The target is the tRNA threonylcarbamoyladenosine biosynthesis protein TsaE from a Woeseiaceae bacterium.

Target sequence: MNIKLFLKNEQSTNLLGLIFTKILNSHKEGLVVSLKGEMGSGKTTLVRAIIKELGHVGSVPSPTYTLIEPYRISNKPIYHIDLYRIEEDLELEFIGWNDFEANSLIFIEWPERVHRVYKSSDIMIDFDLDIEGRKVKIKSMSSKGTSLIKNIESEIKLQKNIIIL

Starting minibinder: MSEARIERLRRLYRDQLRGLRDMEVAAGSLEQEFLEEQFRRLASSALPISFDVAEAILERMENGEISASEYAREILAEFRRVYG

All structures and binding effects described here are computed, and none has been measured.

## Candidate 1: E3R/E24Y

The first candidate replaces two glutamates in the binder's helix 1, neither in steady contact with the target. With E3R/E24Y, affinity is predicted to increase, and this becomes the current lead.

R3 and Y24 make no steady contact either, but binder M23 now reaches target E69, and binder F34 adds target P77 and Y79. The benefit may be indirect, and neither substitution can be credited alone.

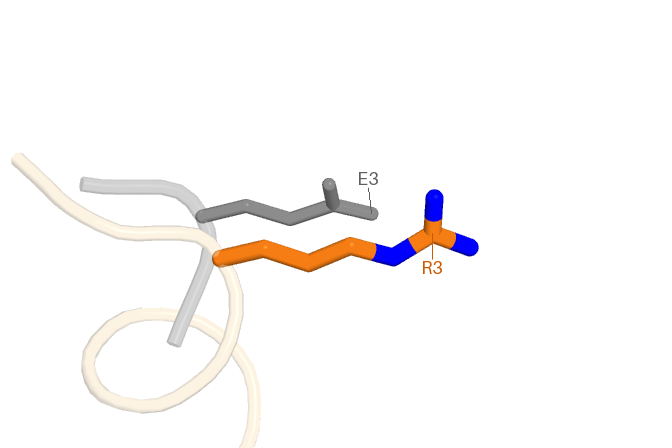
E3R, with no target residue near enough to draw; close-ups show the old side chain in gray, the new one in orange and target residues in blue. These views use one predicted model apiece and draw its polar contacts as dashes; the text counts only contacts that most of the models share.

## Candidate 2: F34E/S45N

In the binder's helix 2, F34 lies against target P70, Y71, R72, P77 and Y79, while S45 touches target F94. What happens to predicted binding with F34E/S45N is that it drops sharply.

No reliable bound arrangement emerges. A charged glutamate is probably a poor substitute for a ring resting on proline and tyrosines, though N45 may share the blame.

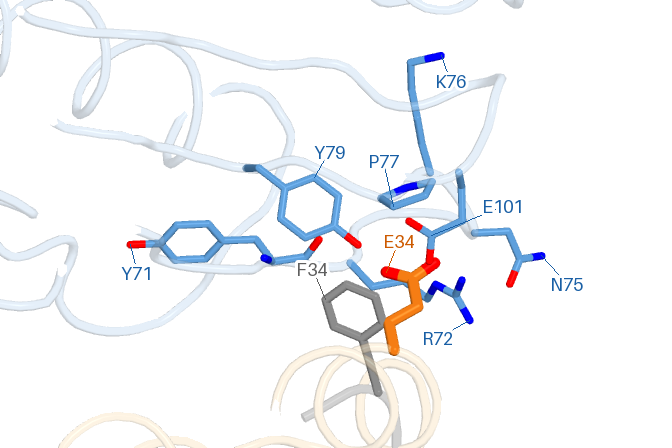
F34E laid onto the earlier pose, with target Y71, R72, P77 and Y79.

## Candidate 3: L12F/R41V

Binder L12, in helix 1, sits against target L67 and R85. R41, in helix 2, hydrogen-bonds to target Y79, touches target G96 and F100, and forms a salt bridge with target E101. Following L12F/R41V, the binder is expected to bind far less tightly.

Its placement becomes uncertain. Valine lacks arginine's reach and charge, and phenylalanine may crowd the leucine's site; either could be responsible.

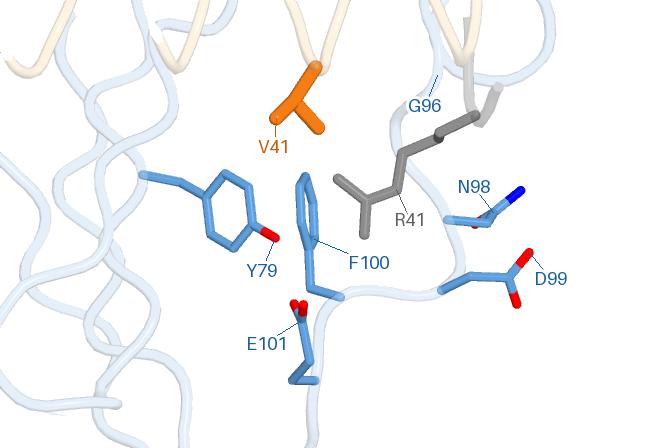
R41V overlaid on the earlier pose, near target Y79, G96, F100 and E101.

## Candidate 4: L12H/M23N

Both substitutions fall in helix 1, where L12 meets target L67 and R85, and M23 meets target E69, P70 and Y71. As a result of L12H/M23N, computed affinity falls steeply.

The complex cannot be modelled with confidence. Making both hydrophobic side chains more polar plausibly weakens the helix's contact face.

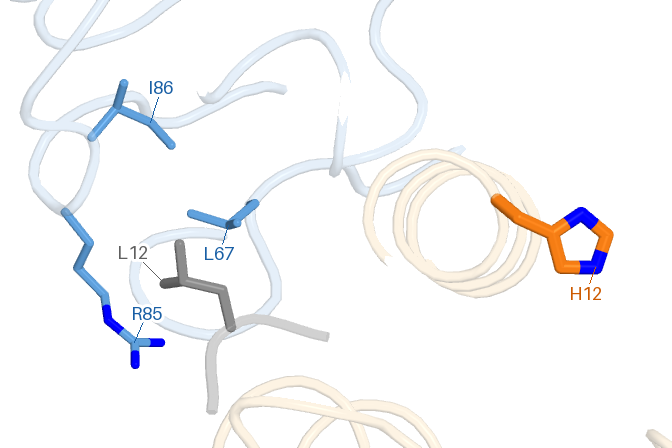
L12H on the earlier pose, beside target L67, R85 and I86.

## Candidate 5: R5Q/S50A

Binder R5, in helix 1, forms a salt bridge with target E88, while loop residue S50 has no steady partner. Introducing R5Q/S50A is predicted to raise binding, so both substitutions join the current lead.

Q5 hydrogen-bonds to target E88 and E91, and A50 grazes target F94. The binder shifts, bringing its M23, E31 and L76 against target P61, V57 and L90, respectively. Binder F34 leaves target P77 and Y79, and binder E37 moves away from the like-charged target E101. A neutral amide seems to suit the acidic patch, but the gain could come from either substitution.

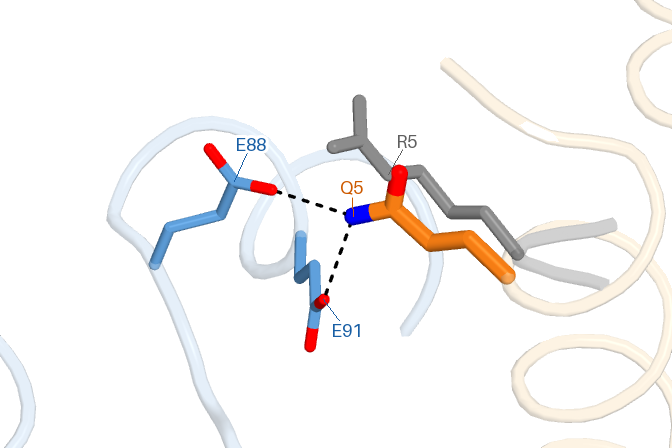
R5Q with target E88 and E91.

## Candidate 6: A26E

A26, at the end of the binder's helix 1, only brushes target G58 and S59. In the prediction, A26E leaves the binder about as sticky as before, and the current lead stays.

E26 rests against target S59. There appears to be room for a longer side chain here, but little reward.

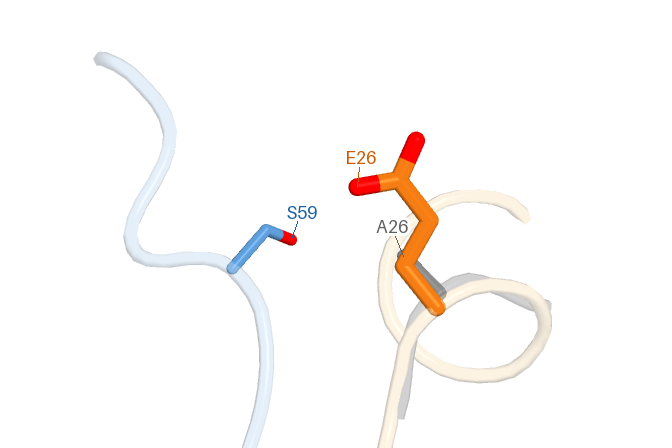
A26E beside target S59.

## Candidate 7: Q16D/Y83E

Binder Q16, in helix 1, contacts target L67 and I95 and hydrogen-bonds to the latter's backbone. Y83, in helix 4, skims target G96. With Q16D/Y83E, affinity is expected to decrease greatly.

No dependable pose results. Aspartate is shorter than glutamine and lacks its hydrogen-bond donor, so it probably fits poorly between these hydrophobic residues. E83's part cannot be separated out.

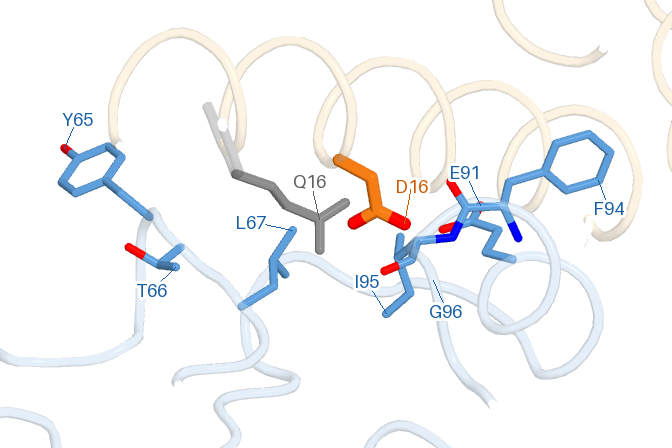
Q16D superimposed on the earlier pose, with target L67, F94, I95 and G96.

## Candidate 8: M23I

In the current lead, helix 1's M23 lies against target P61, E69 and Y71. What M23I does to modelled binding is send it far down.

I23 only grazes target E69 and P70. The binder shifts, and its Q38 and R41 gain polar contacts, while its Q5, L20 and E31 lose target E91, T66 and V57, respectively. Shorter, branched isoleucine probably cannot follow this surface as flexible methionine does.

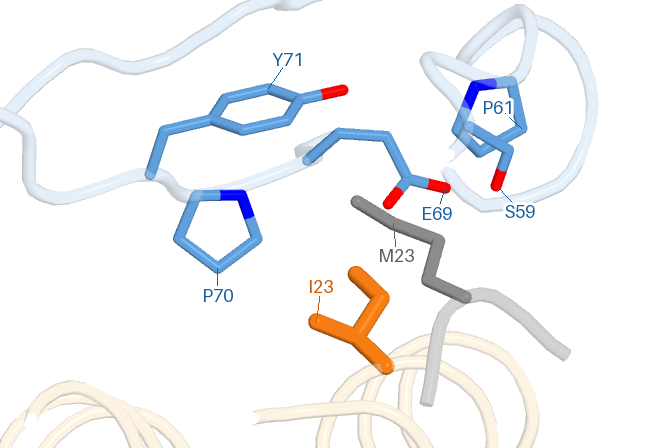
M23I among target P61, E69, P70 and Y71.

## Candidate 9: D15V

Binder D15, in helix 1, touches target Y65 and forms a salt bridge with target R85. Following D15V, the binder is predicted to hold the target much more weakly.

It has no trustworthy placement. Valine cannot pair with arginine's charge, so the missing salt bridge is a likely cause.

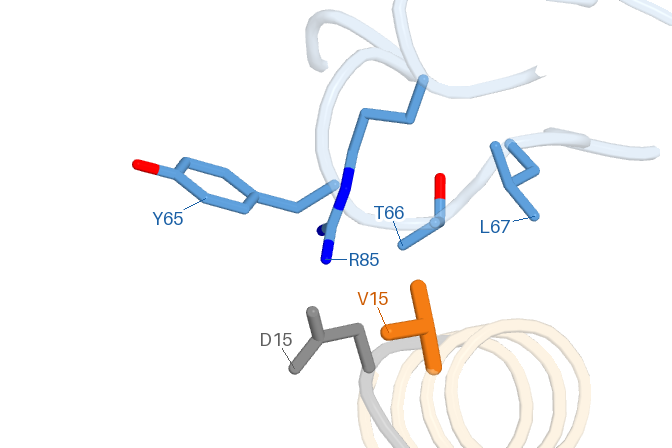
D15V with target Y65, T66, L67 and R85.

## Candidate 10: G28Q

G28, in the loop after the binder's helix 1, lightly touches target V57. As a result of G28Q, predicted affinity plunges.

Q28 finds no steady partner, and the pose shifts. Binder M23 trades target P61 for P70, while binder Q5 and L20 lose target E91 and T66. These changes do not clearly explain the drop; the loop may need glycine's backbone freedom.

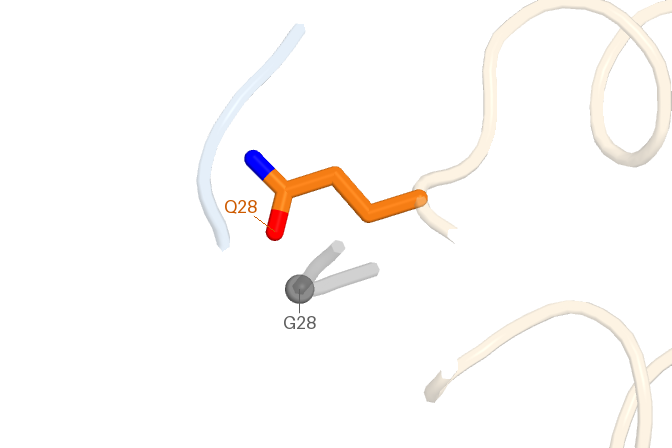
G28Q, with the old binder laid onto the new pose and no target residue close enough to draw.

## Candidate 11: L9E/F34L

Binder L9, in helix 1, rests on target E91 and F94, and helix 2's F34 covers target P70, Y71 and R72. Introducing L9E/F34L is expected to lower binding severely.

The bound arrangement is unresolved. E9 would put a negative charge beside target E91, and L34 gives up a broad aromatic face. Either might hurt.

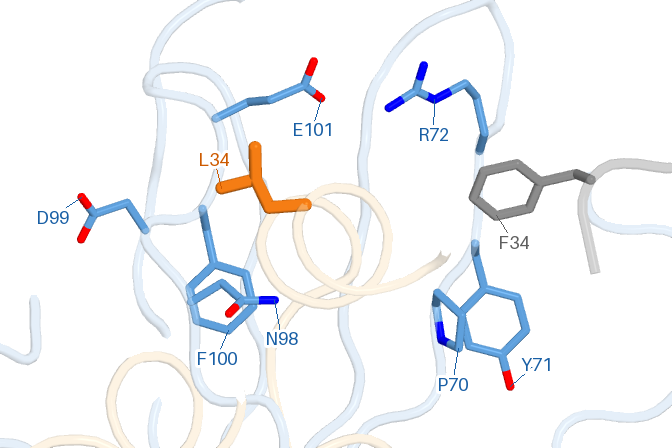
F34L placed on the earlier pose, near target P70, Y71 and R72.

## Candidate 12: F51I

F51, in the binder's helix 3, leans on target F94. As modelled, F51I renders the binder less sticky toward the target.

I51 hardly reaches that ring, suggesting a loss of aromatic packing. Binder L35 gains target P70, but binder R8 loses its hydrogen bond to the target R85 backbone, and binder M23 and E31 lose target P61 and V57.

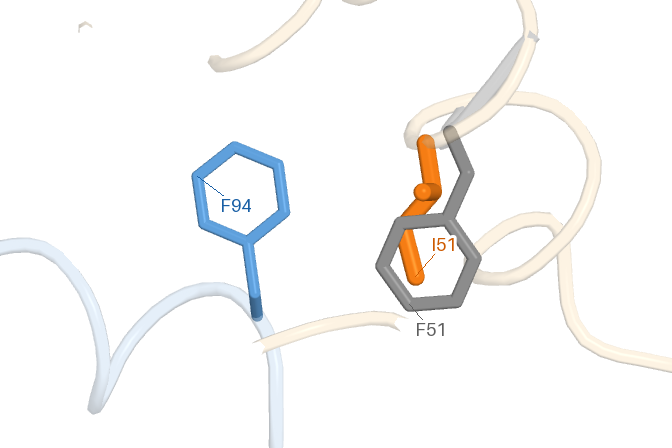
F51I beside target F94.

## Candidate 13: A27F

Binder loop residue A27 makes glancing contact with target V57 and G58. With A27F, computed affinity decreases dramatically.

No convincing pose is found. The bulky ring may crowd the target or distort the binder's loop.

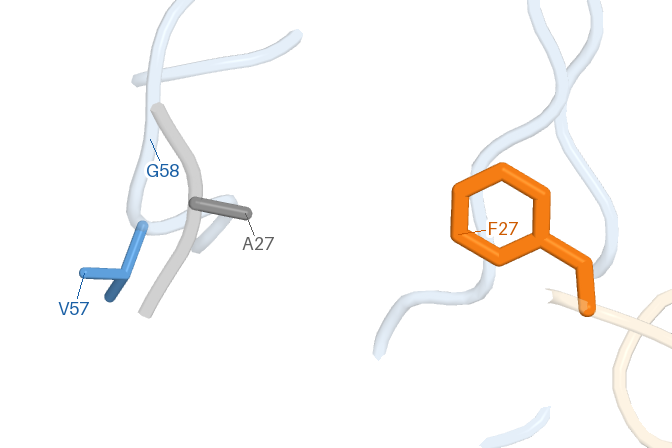
A27F on the earlier pose, with target V57 and G58.

## Candidate 14: E62R

E62, in the binder's helix 3, has no steady contact with the target. What happens to predicted binding with E62R is that it rises sharply, making this the current lead.

R62 has no steady contact either, but the pose shifts. Binder L12 gains target I95, binder M23 moves from target P61 to P70, and binder Q38 hydrogen-bonds to target Y79. Binder Q5 and L20 let go of target E91 and T66. The charge reversal might suit this acidic target surface from a distance, though no direct contact explains the gain.

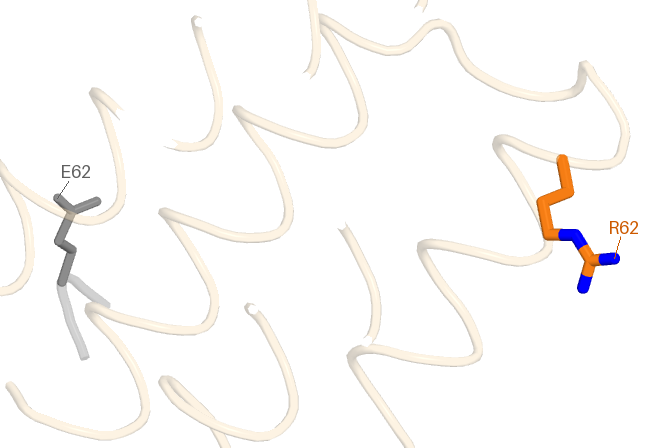
E62R, with the old binder overlaid on the new pose and no target residue near enough to show.

## Candidate 15: S45A/M61F

Helix 2's S45 touches target F94, while helix 3's M61 has no steady target partner. Following S45A/M61F, the binder is predicted to bind about as tightly as the current lead, which is kept.

A45 still meets target F94, and F61 makes no steady contact. The serine hydroxyl appears dispensable.

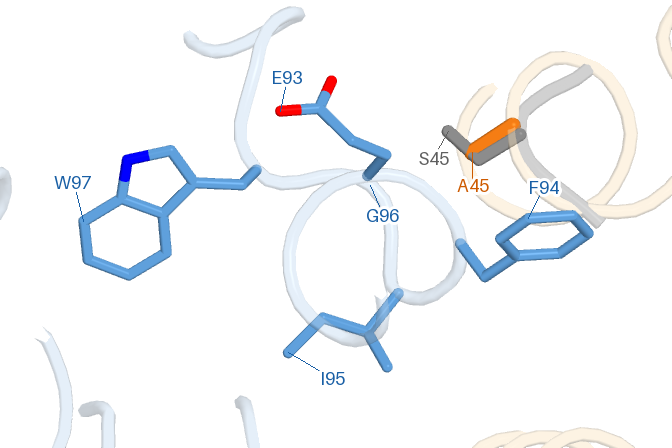
S45A with target E93, F94, I95, G96 and W97.

## Candidate 16: R41Y/S45H

In helix 2, R41 now hydrogen-bonds to the backbone of target G96 and lies against target F100, while S45 contacts target F94. As a result of R41Y/S45H, expected affinity falls a long way.

The binder cannot be placed reliably. Tyrosine may fail to reproduce arginine's backbone bond, or histidine may be too large for position 45.

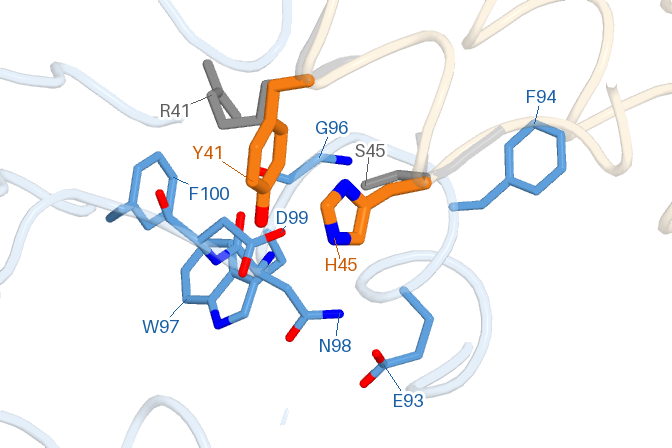
R41Y/S45H laid onto the earlier pose, near target F94, G96, D99 and F100.

## Candidate 17: D15R

Helix 1's D15 still forms its salt bridge with target R85. Introducing D15R is predicted to lower binding greatly.

R15 touches target Y65 but brings a positive charge close to target R85. Binder L12 exchanges target R85 and I95 for E91, and binder Q16 loses its bond to the target I95 backbone, although binder R41 and L42 gain contact with that residue. Together with D15V, this suggests that position 15 needs its negative charge.

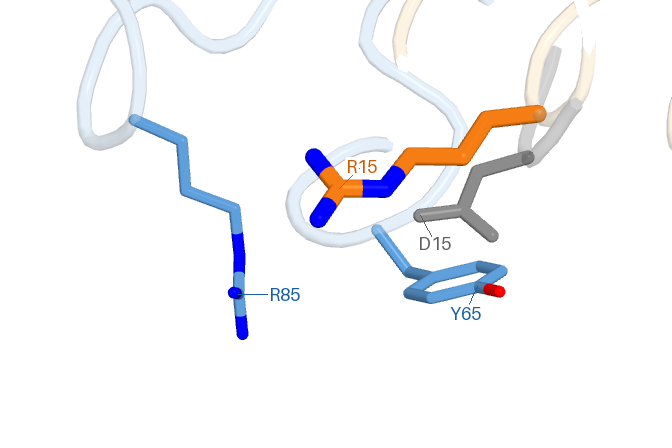
D15R with target Y65 and R85.

## What this target wants

The best design is candidate 14, carrying E3R/R5Q/E24Y/S50A/E62R. It has a confidently modelled interface and is predicted to bind far better than the starting design.

Final sequence: MSRAQIERLRRLYRDQLRGLRDMYVAAGSLEQEFLEEQFRRLASSALPIAFDVAEAILERMRNGEISASEYAREILAEFRRVYG

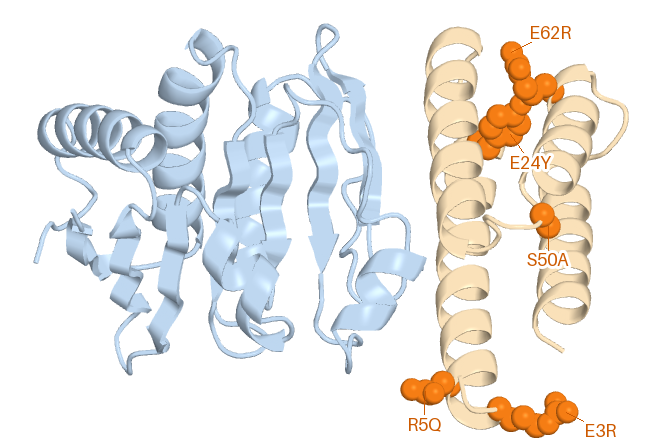
The final complex, with the target in pale blue, the binder in pale orange and side chains that differ from the start as orange spheres.

Along the binder's helix 1, the predictions favor hydrophobic side chains: L9 on target F94, L12 on target L67 and I95, and L20 and a flexible M23 on target P70. Matched polar groups surround them. Acidic D15 pairs with target R85, basic R8 with target E87 and E91, and the amides of Q5 and Q16 with target E88 and the I95 backbone, respectively.

On helix 2, they favor an aromatic F34 against target P70, Y71 and R72, Q38 bonded to target Y79, a long R41 reaching target G96 and F100, and a small residue at 45 beside target F94. Single substitutions support keeping binder D15, M23, A27, G28 and F51; the case for L9, L12, Q16, F34, R41 and a small residue at 45 rests on paired changes.

The predictions argue against removing the charge at binder position 15, branching at 23, bulk at 27 or 28, and losing the ring at 51. They favor preserving the contact face and replacing glutamates away from it, most clearly with arginine at 62.